# Binding beside a tryptophan pair on a response regulatory domain

A tryptophan, with a second one a helical turn away, marks this site on a response regulatory domain-containing protein from Actinomycetota. Around the pair lie aliphatic side chains, glycines and a mixture of charges. The binder was a helical minibinder of 94 residues. Every structure and every change in binding described here was computed, not measured.

Target sequence: MSTPSSPGLRVLVFSHRAQVRESILTAVGRRPAPDLGRVTYVEASTVAEVIGEMDSGEIDLAILDGEAQPTGGMGLCRQLKLEITACPPIVVAVRRKDDRWLATWSQADGVLVHPLDPLAAAETVADVARSARVPTVRG

Starting binder sequence: SMEEKHEKLKDIVKKMKKNQNNPEKLKKYREEFLEVASELVDEAREEHEKAEKAKEEGEIDEEEYEAIKEMIKERMEIYFDDNYYHKLIVEENQ

Computed backbone of the complex, before any changes:
């Protein structure tokens, strides 16, 4: 049964490795900011699952492991941004600070750098989510 | 090589256009595209890491390192030309 829209966020978390997904869920938490409500996480371990969830229109924000295998989150982010007209905001997780330029190239809306600091991770996700909720008058 | 992978990406896009009325083939080619794209990203990251190491070891100076870095970034923009791939995908969806 479908449920009505809620004030919380549905957040997709993608990595082929369960340990990476768990680290992201733990660092971001179920309430990254008081004004955003609770996060419902949708985990994906394959690209096919990511594409299906992103196409559903039910995801409010995605967090992609930039080093997932066989398909990493950075190329995936760039392609999703090109293919989905109203693409939800995407945060990419990278292993090294020096890889931030690839996250920028991917057109990600935010970047997480491993090892994840929970305060910084929650703040990044919250900031990205808030920016997506800023209304614009349809011109 | 990155050039070979770029040619694979172009071939996959052509296959997607030829098969726009076949959802299962489109899904397959989209996944193939993304896998090759991921390999290109991995190669760019590895080239960048190699240049950093060469600078740390004194084999290249800062100016040469920055030039290599900019060359890698430019190649990634060329291999993933947003206007080219966006135009192909958007026109297919109309």
């Amino acid at each position: 049964m479908s449920t009505p829209s809620s004030p919380g966020l549905r957040v997709l978390v993608f990595s082929h490795r369960a340990q990476v997904r768990e680290s992201i869920l733990t660092a971001v938490g179920r309430r990254p900011a008081p004004d955003l409500g609770r996060v419902t996480y949708v985990e994906a371990s394959t690209v096919a699952e990511v594409i299906g969830e992103m196409d559903s229109g039910e995801i409010d924000l995605a967090i992609l492991d930039g080093e997932a295998q066989p398909t990493g989150g950075m190329g995936l982010c760039r392609q999703l941004k090109l293919e989905i007209t109203a693409c939800p905001p995407i945060v990419v997780a990278v292993r090294r600070k020096d890889d931030r330029w690839l996250a920028t190239w991917s057109q990600a809306d935010g970047v997480l750098v491993h090892p994840l600091d929970p305060l910084a991770a929650a703040e990044t996700v919250a900031d990205v989510a808030r920016s997506a909720r800023v209304p614009t008058v349809r011109g | 090589s990155m050039e070979e992978k770029h040619e694979k990406l172009k071939d996959i896009v052509k296959k997607m256009k030829k098969n726009q009325n076949n959802p299962e083939k489109l899904k397959k080619y989209r996944e193939e595209f993304l896998e090759v794209a991921s390999e290109l990203v991995d190669e760019a990251r590895e080239e960048h890491e190699k240049a950093e190491k060469a600078k740390e070891e004194g084999e290249i100076d800062e100016e040469e390192y920055e030039a290599i870095k900019e060359m890698i970034k430019e190649r990634m923009e060329i291999y993933f030309d947003d206007n080219y791939y966006h135009k192909l995908i958007v026109e297919e969806n109309q």

Mutation codes always refer to the binder, and each mutant was built from the best design so far.

## 1. L34R+I72L+F80W

As a result of L34R+I72L+F80W, predicted affinity fell sharply. In the starting design, binder Leu34 on helix 2 lay against target Leu76 and Gln79. Binder Ile72 on helix 3 touched target Trp101, and binder Phe80, in the following loop, met target Trp105. The mutant could not be placed reliably on the target. A charge beside a leucine, altered branching or a larger ring could each have spoiled the fit.

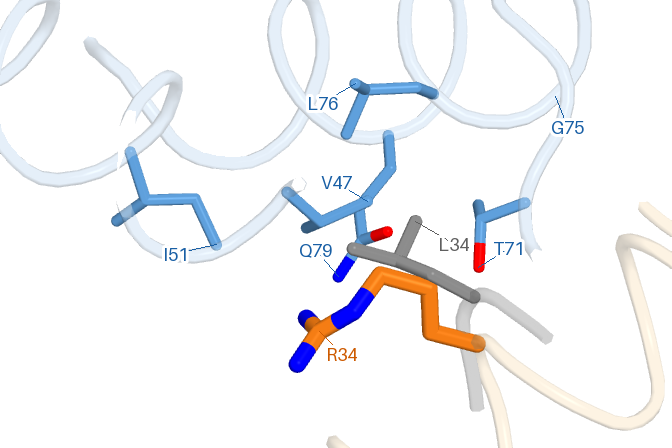
L34R beside target Leu76 and Gln79, with the old side chain in gray, the new one in orange and target residues in blue. Only one of the repeated predictions is pictured each time, with dashes for its possible hydrogen bonds; the text follows the consensus of the predictions, so the two can differ.

## 2. F33L+S38T+F80A

The F33L+S38T+F80A mutant was predicted to be a much weaker binder than the starting design. Binder Phe33 had rested on target Gln79, while binder Ser38 touched target Thr71 and hydrogen bonded to the backbone of Gly72. No dependable complex emerged. Two aromatic rings were lost and a methyl group was added close to the target backbone, but their effects could not be separated.

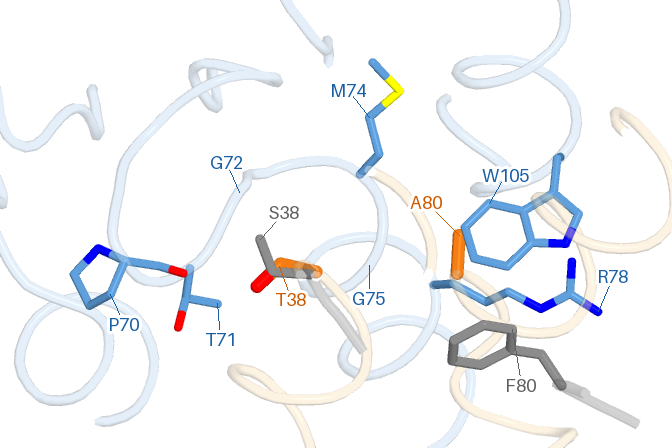
S38T and F80A laid onto the earlier design's pose, with target Thr71, Gly72, Arg78 and Trp105.

## 3. E92P

With E92P, the binder was expected to hold the target about as firmly. Neither glutamate nor proline at this loop position near the C-terminus made a lasting target contact, which probably explains the tolerance. Binder His86 picked up a contact with target Leu82, but the mutation was not kept.

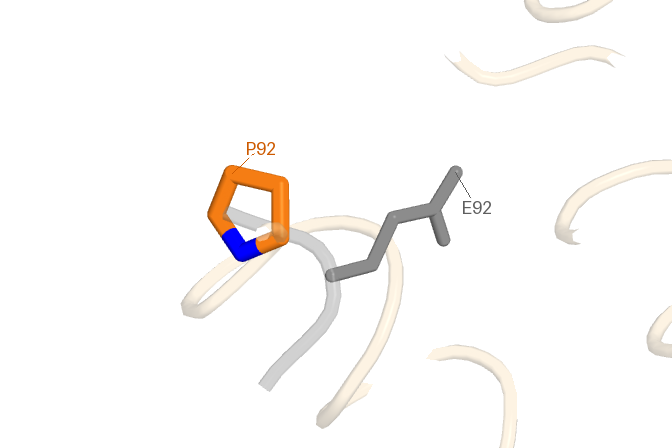
E92P, with no target residue near enough to be drawn.

## 4. H48Y

As a result of H48Y, computed affinity decreased. Binder His48 on helix 2 had touched target Asp98 and Trp101 and hydrogen bonded to the latter. The mutant's placement was uncertain. In this background, the larger ring may have been unable to replace histidine's polar interaction.

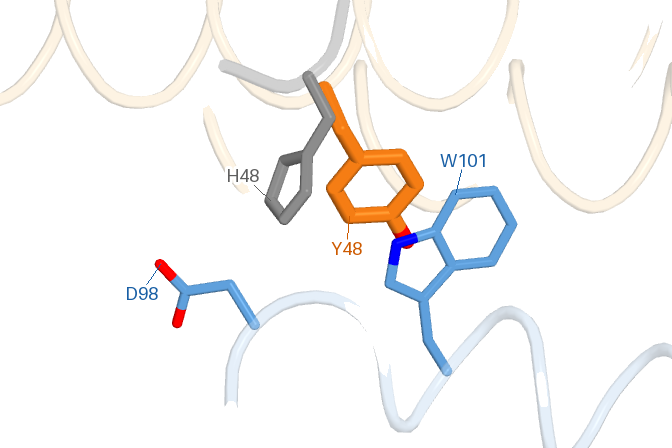
H48Y beside target Asp98 and Trp101.

## 5. K27W+V41I+H48Y

The K27W+V41I+H48Y mutant was modelled as a far weaker binder than the starting design. Binder Lys27 had made no persistent contact, whereas binder Val41 sat against target Leu102 and Trp105. No reliable binding mode was found. The drop exceeded that of H48Y alone, suggesting a further cost from the bulky Trp27, from crowding by Ile41, or from both.

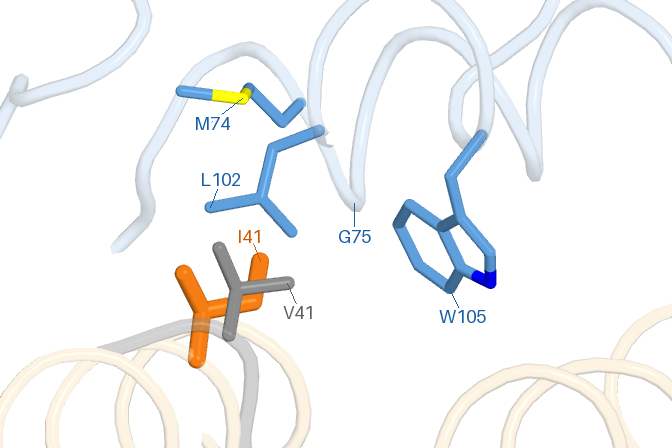
V41I laid onto the earlier design's pose, near target Met74, Leu102 and Trp105.

## 6. L34E+E77D+F80I

With L34E+E77D+F80I, the binder was predicted to hold the target much less firmly. The mutations put a negative charge at the position facing target Leu76, shortened the helix 3 glutamate that paired with target Arg78, and removed the ring beside target Trp105. Any of these could have done harm, and the modelled complex was too uncertain to say which.

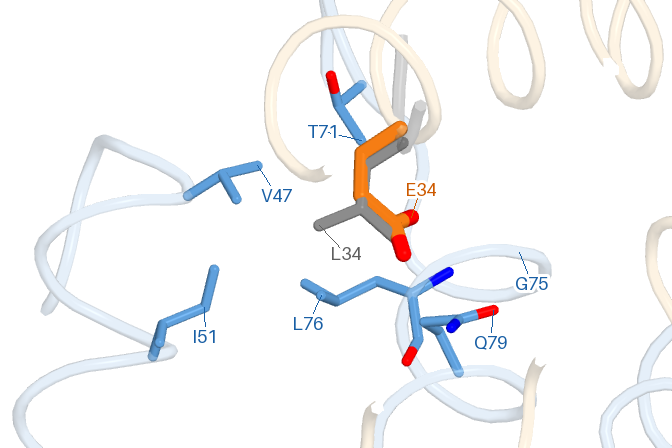
L34E laid onto the earlier design's pose, near target Leu76 and Gln79.

## 7. E35P+D82S

As a result of E35P+D82S, expected affinity dropped steeply. Binder Glu35 had leaned on target Pro70, while binder Asp82, in a loop, had no stable partner at this stage. The mutant had no well-defined position on the target. Proline lacks the amide hydrogen a helix needs, so distortion of helix 2 is a plausible cause, though it was not tested alone.

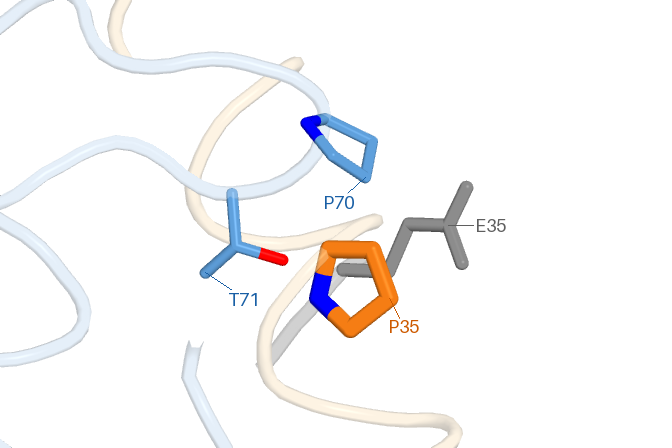
E35P laid onto the earlier design's pose, beside target Pro70 and Thr71.

## 8. E49D+E70Q+E77D

The E49D+E70Q+E77D mutant was computed to be a much weaker binder than the starting design. Binder Glu49 on helix 2 had formed salt bridges with target Arg95 and Arg96, and binder Glu77 with target Arg78. Binder Glu70 on helix 3 had no regular contact. Shortening two bridging acids and neutralizing another acid left no trustworthy complex, and the loss could not be assigned to one mutation.

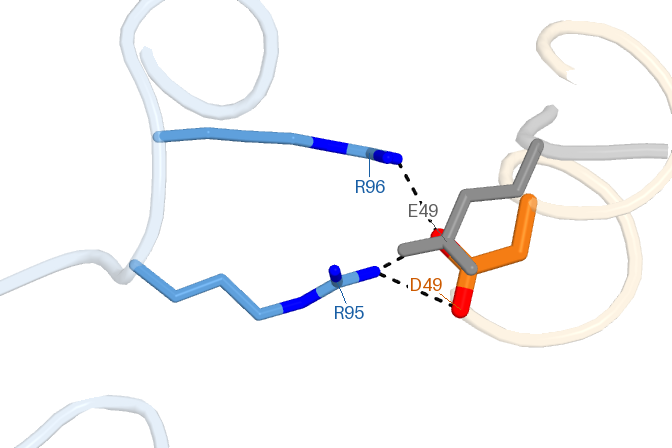
E49D beside target Arg95 and Arg96.

## 9. N19Y+E35H

With N19Y+E35H, the binder was predicted to hold the target more firmly. Binder His35 kept the contact with target Pro70 and added a hydrogen bond to its backbone. Unlike glutamate, histidine can readily donate to a carbonyl. Binder Arg30 also settled against target Glu83. Position 19 on helix 1 made no lasting contact before or after, so His35 is the likelier contributor, although it was not isolated. This mutant became the best design so far.

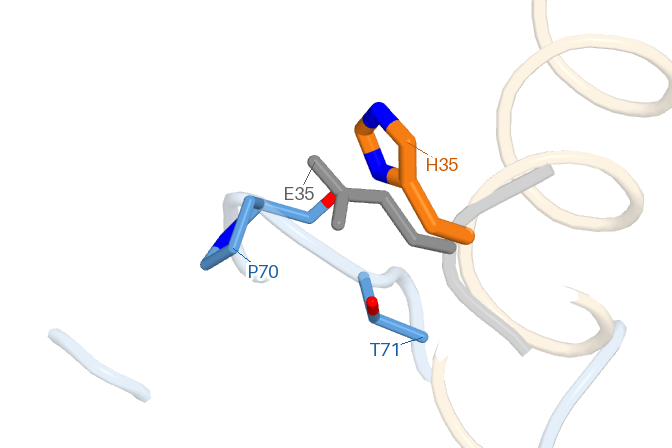
E35H beside target Pro70 and Thr71.

## 10. F80L

As a result of F80L, modelled affinity fell sharply. In the best design so far, binder Phe80 lay against target Arg78 and Trp105. With leucine, the binder could no longer be placed with confidence. Hydrophobicity alone was evidently not enough: a flat ring of this size probably suits the neighboring indole and arginine. That reading also fits the earlier mutants carrying tryptophan, alanine or isoleucine here.

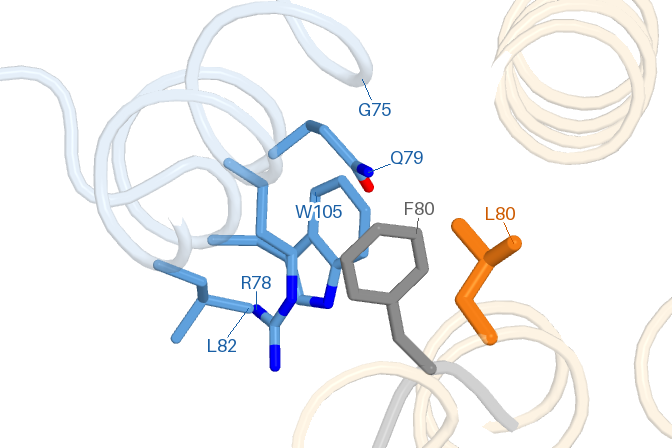
F80L among target Arg78, Leu82 and Trp105.

## 11. L34A+H48Y+E92P

The L34A+H48Y+E92P mutant was predicted to be a much stronger binder than the best design so far, and replaced it. Binder Ala34 still touched target Leu76 and Gln79. Binder Tyr48 stayed against target Trp101 but gave up histidine's hydrogen bond and its contact with target Asp98. Binder Pro92 made no steady contact. Elsewhere, binder Lys27 reached target Ala48 and Ile51, hydrogen bonding to the Ala48 backbone, and binder Arg45 lost its packing against target Asp99.

In the starting background, H48Y had been unfavorable and E92P neutral. A smaller residue at 34 may have let helix 2 seat differently and accommodate the tyrosine, which would fit the poor results with long arginine and glutamate there. L34A was never tested alone, however, so the gain belongs to the combination.

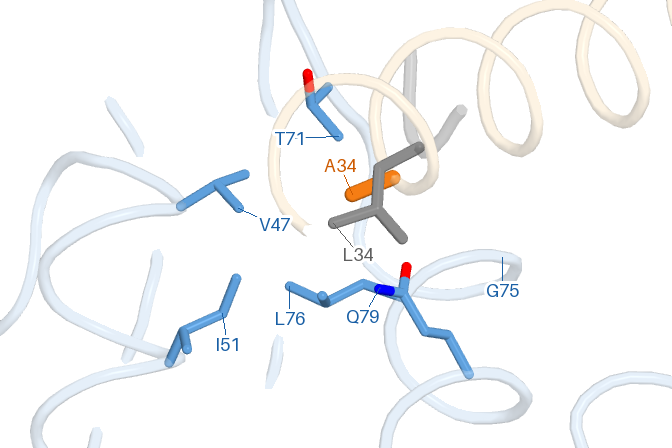
L34A near target Ile51, Leu76 and Gln79.

## 12. E49D

With E49D, the binder was expected to hold the target more firmly, and the mutation was carried forward. Binder Asp49 preserved the salt bridges to target Arg95 and Arg96 but no longer sat close to target Asp99, so the shorter acid may have relieved repulsion. Binder Tyr85 gained a contact with target Glu83, while binder Arg45 came near the like charge of target Arg95. The loss in mutant 8 therefore probably reflected the accompanying mutations or the earlier background.

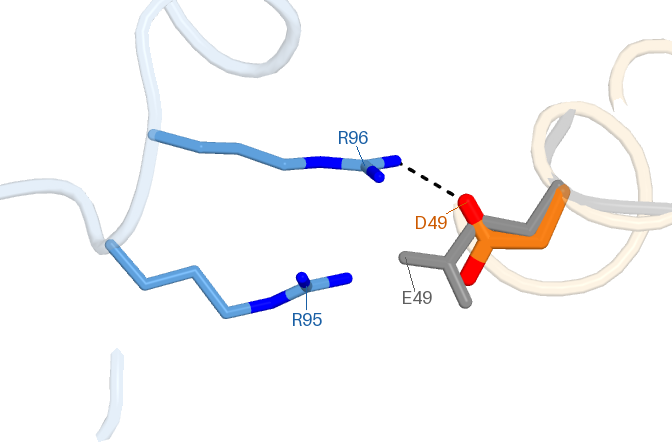
E49D next to target Arg95 and Arg96.

## 13. E52K

As a result of E52K, predicted affinity decreased. Binder Glu52 on helix 2 had paired with target Arg96 while lying near target Asp98. Lysine paired with Asp98 instead, and binder Arg45 now sat near target Arg96 rather than Arg95. The bridge to Arg96 was apparently worth more than its replacement, perhaps because it offset the positive charge gathered there.

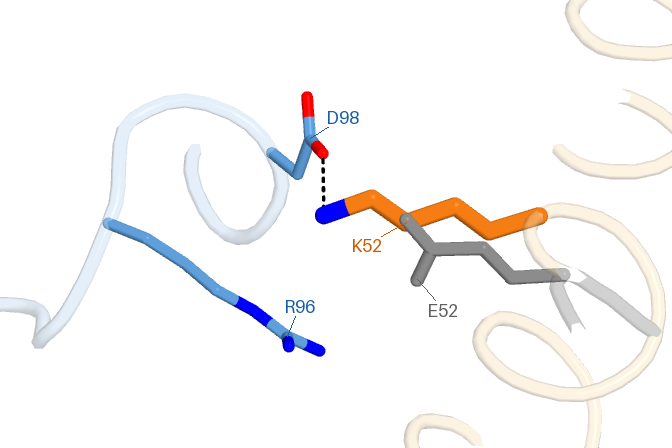
E52K with target Arg96 and Asp98.

## 14. R45Y+F80E+D82W

The R45Y+F80E+D82W mutant was modelled as a far weaker binder than the best design so far. Binder Arg45 had bridged target Glu67 and Asp99, and binder Phe80 had nestled among target Arg78, Leu82 and Trp105. Binder Asp82 by now paired with target Arg78, touched Leu82 and hydrogen bonded to Gln107. No credible complex remained. Given the F80L result, losing the ring may have sufficed, so the separate costs of removing the two charges are unknown.

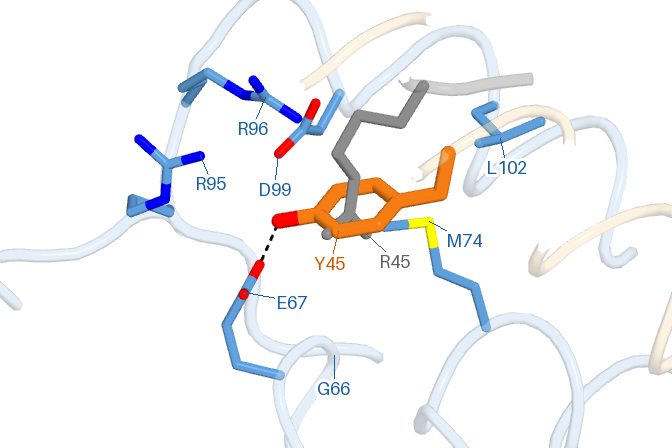
R45Y near target Glu67, Arg95 and Asp99.

## 15. A44G

With A44G, the binder was computed to hold the target about as firmly. Position 44 on helix 2 only grazed target Trp101 in either form. Binder Val41 gained a contact with target Met74, and binder Met76 with target Leu102, while binder Ser38 lost its hydrogen bond to target Gly72. These shifts may have balanced out. Alanine was retained.

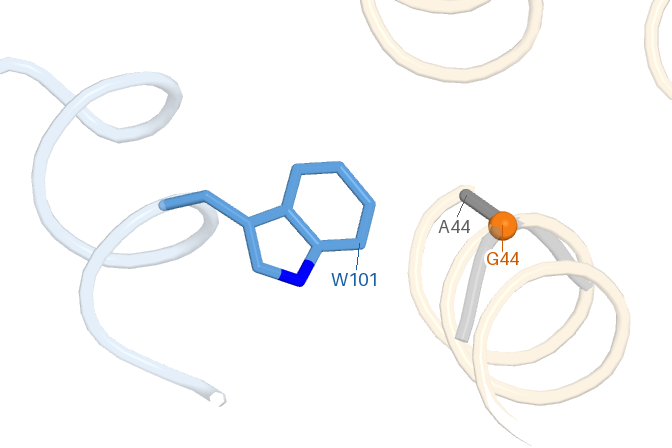
A44G beside target Trp101.

## 16. Y48F

After Y48F, predicted affinity was essentially unchanged. Binder Phe48 lay against target Trp101 as tyrosine had, and binder Ala44 made fuller contact with the same tryptophan. The hydroxyl thus seemed dispensable in this background. Tyrosine was retained.

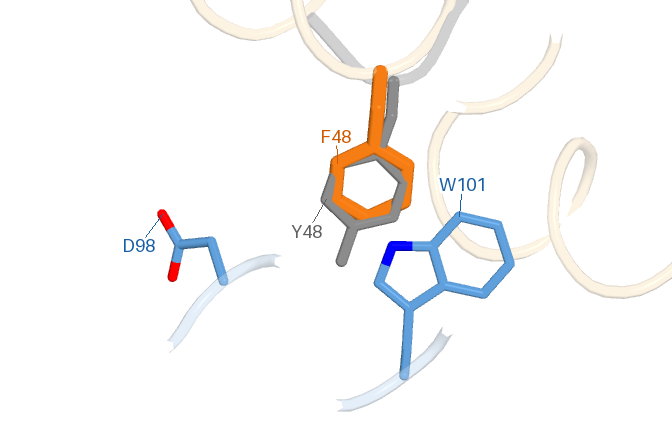
Y48F beside target Asp98 and Trp101.

## The final design and what the target wants

The best design overall was mutant 12, carrying N19Y+L34A+E35H+H48Y+E49D+E92P. It was predicted to bind far more strongly than the start, with a confidently modelled interface.

Final binder sequence: SMEEKHEKLKDIVKKMKKYQNNPEKLKKYREEFAHVASELVDEAREEYDKAEKAKEEGEIDEEEYEAIKEMIKERMEIYFDDNYYHKLIVEPNQ

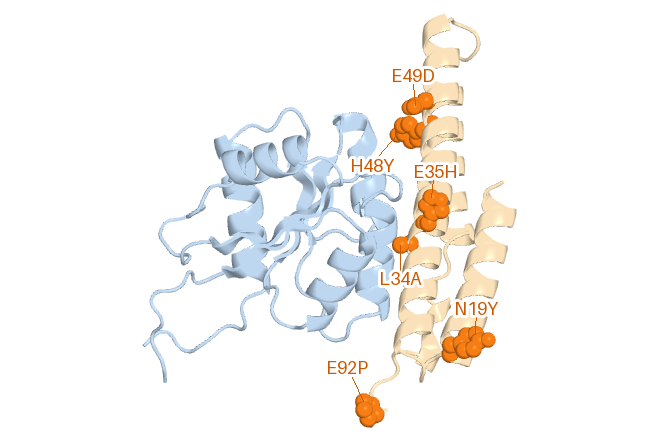
The whole final complex, with the target in pale blue, the binder in pale orange and the side chains that differ from the start as orange spheres.

The predictions favor nonpolar cover for the target's tryptophans. Binder Tyr48, Ile72 and Met76 met Trp101, while binder Val41, Met76 and Phe80 met Trp105. Phenylalanine at 80 was the clearest requirement, as every mutant lacking it fared far worse. At 48, tyrosine and phenylalanine served equally in the later background, but tyrosine was a liability in the starting one.

Where helix 2 crosses the target from Pro70 to Gln79, the favored design had small side chains at 34 and 38 and a hydrogen-bonding histidine at 35. Long charged residues at 34 and proline at 35 appeared only in mutants with much weaker predicted binding, though never alone.

Around the edge, the predictions favor complementary charges: a short acid at binder position 49 for target Arg95 and Arg96, and glutamate rather than lysine at 52 for Arg96. Binder Arg45 faced target Glu67 and Asp99, binder Glu77 and Asp82 faced target Arg78, and binder Arg30 faced target Asp55 and Glu83. None of these latter pairings was tested singly, so preserving them is the cautious choice.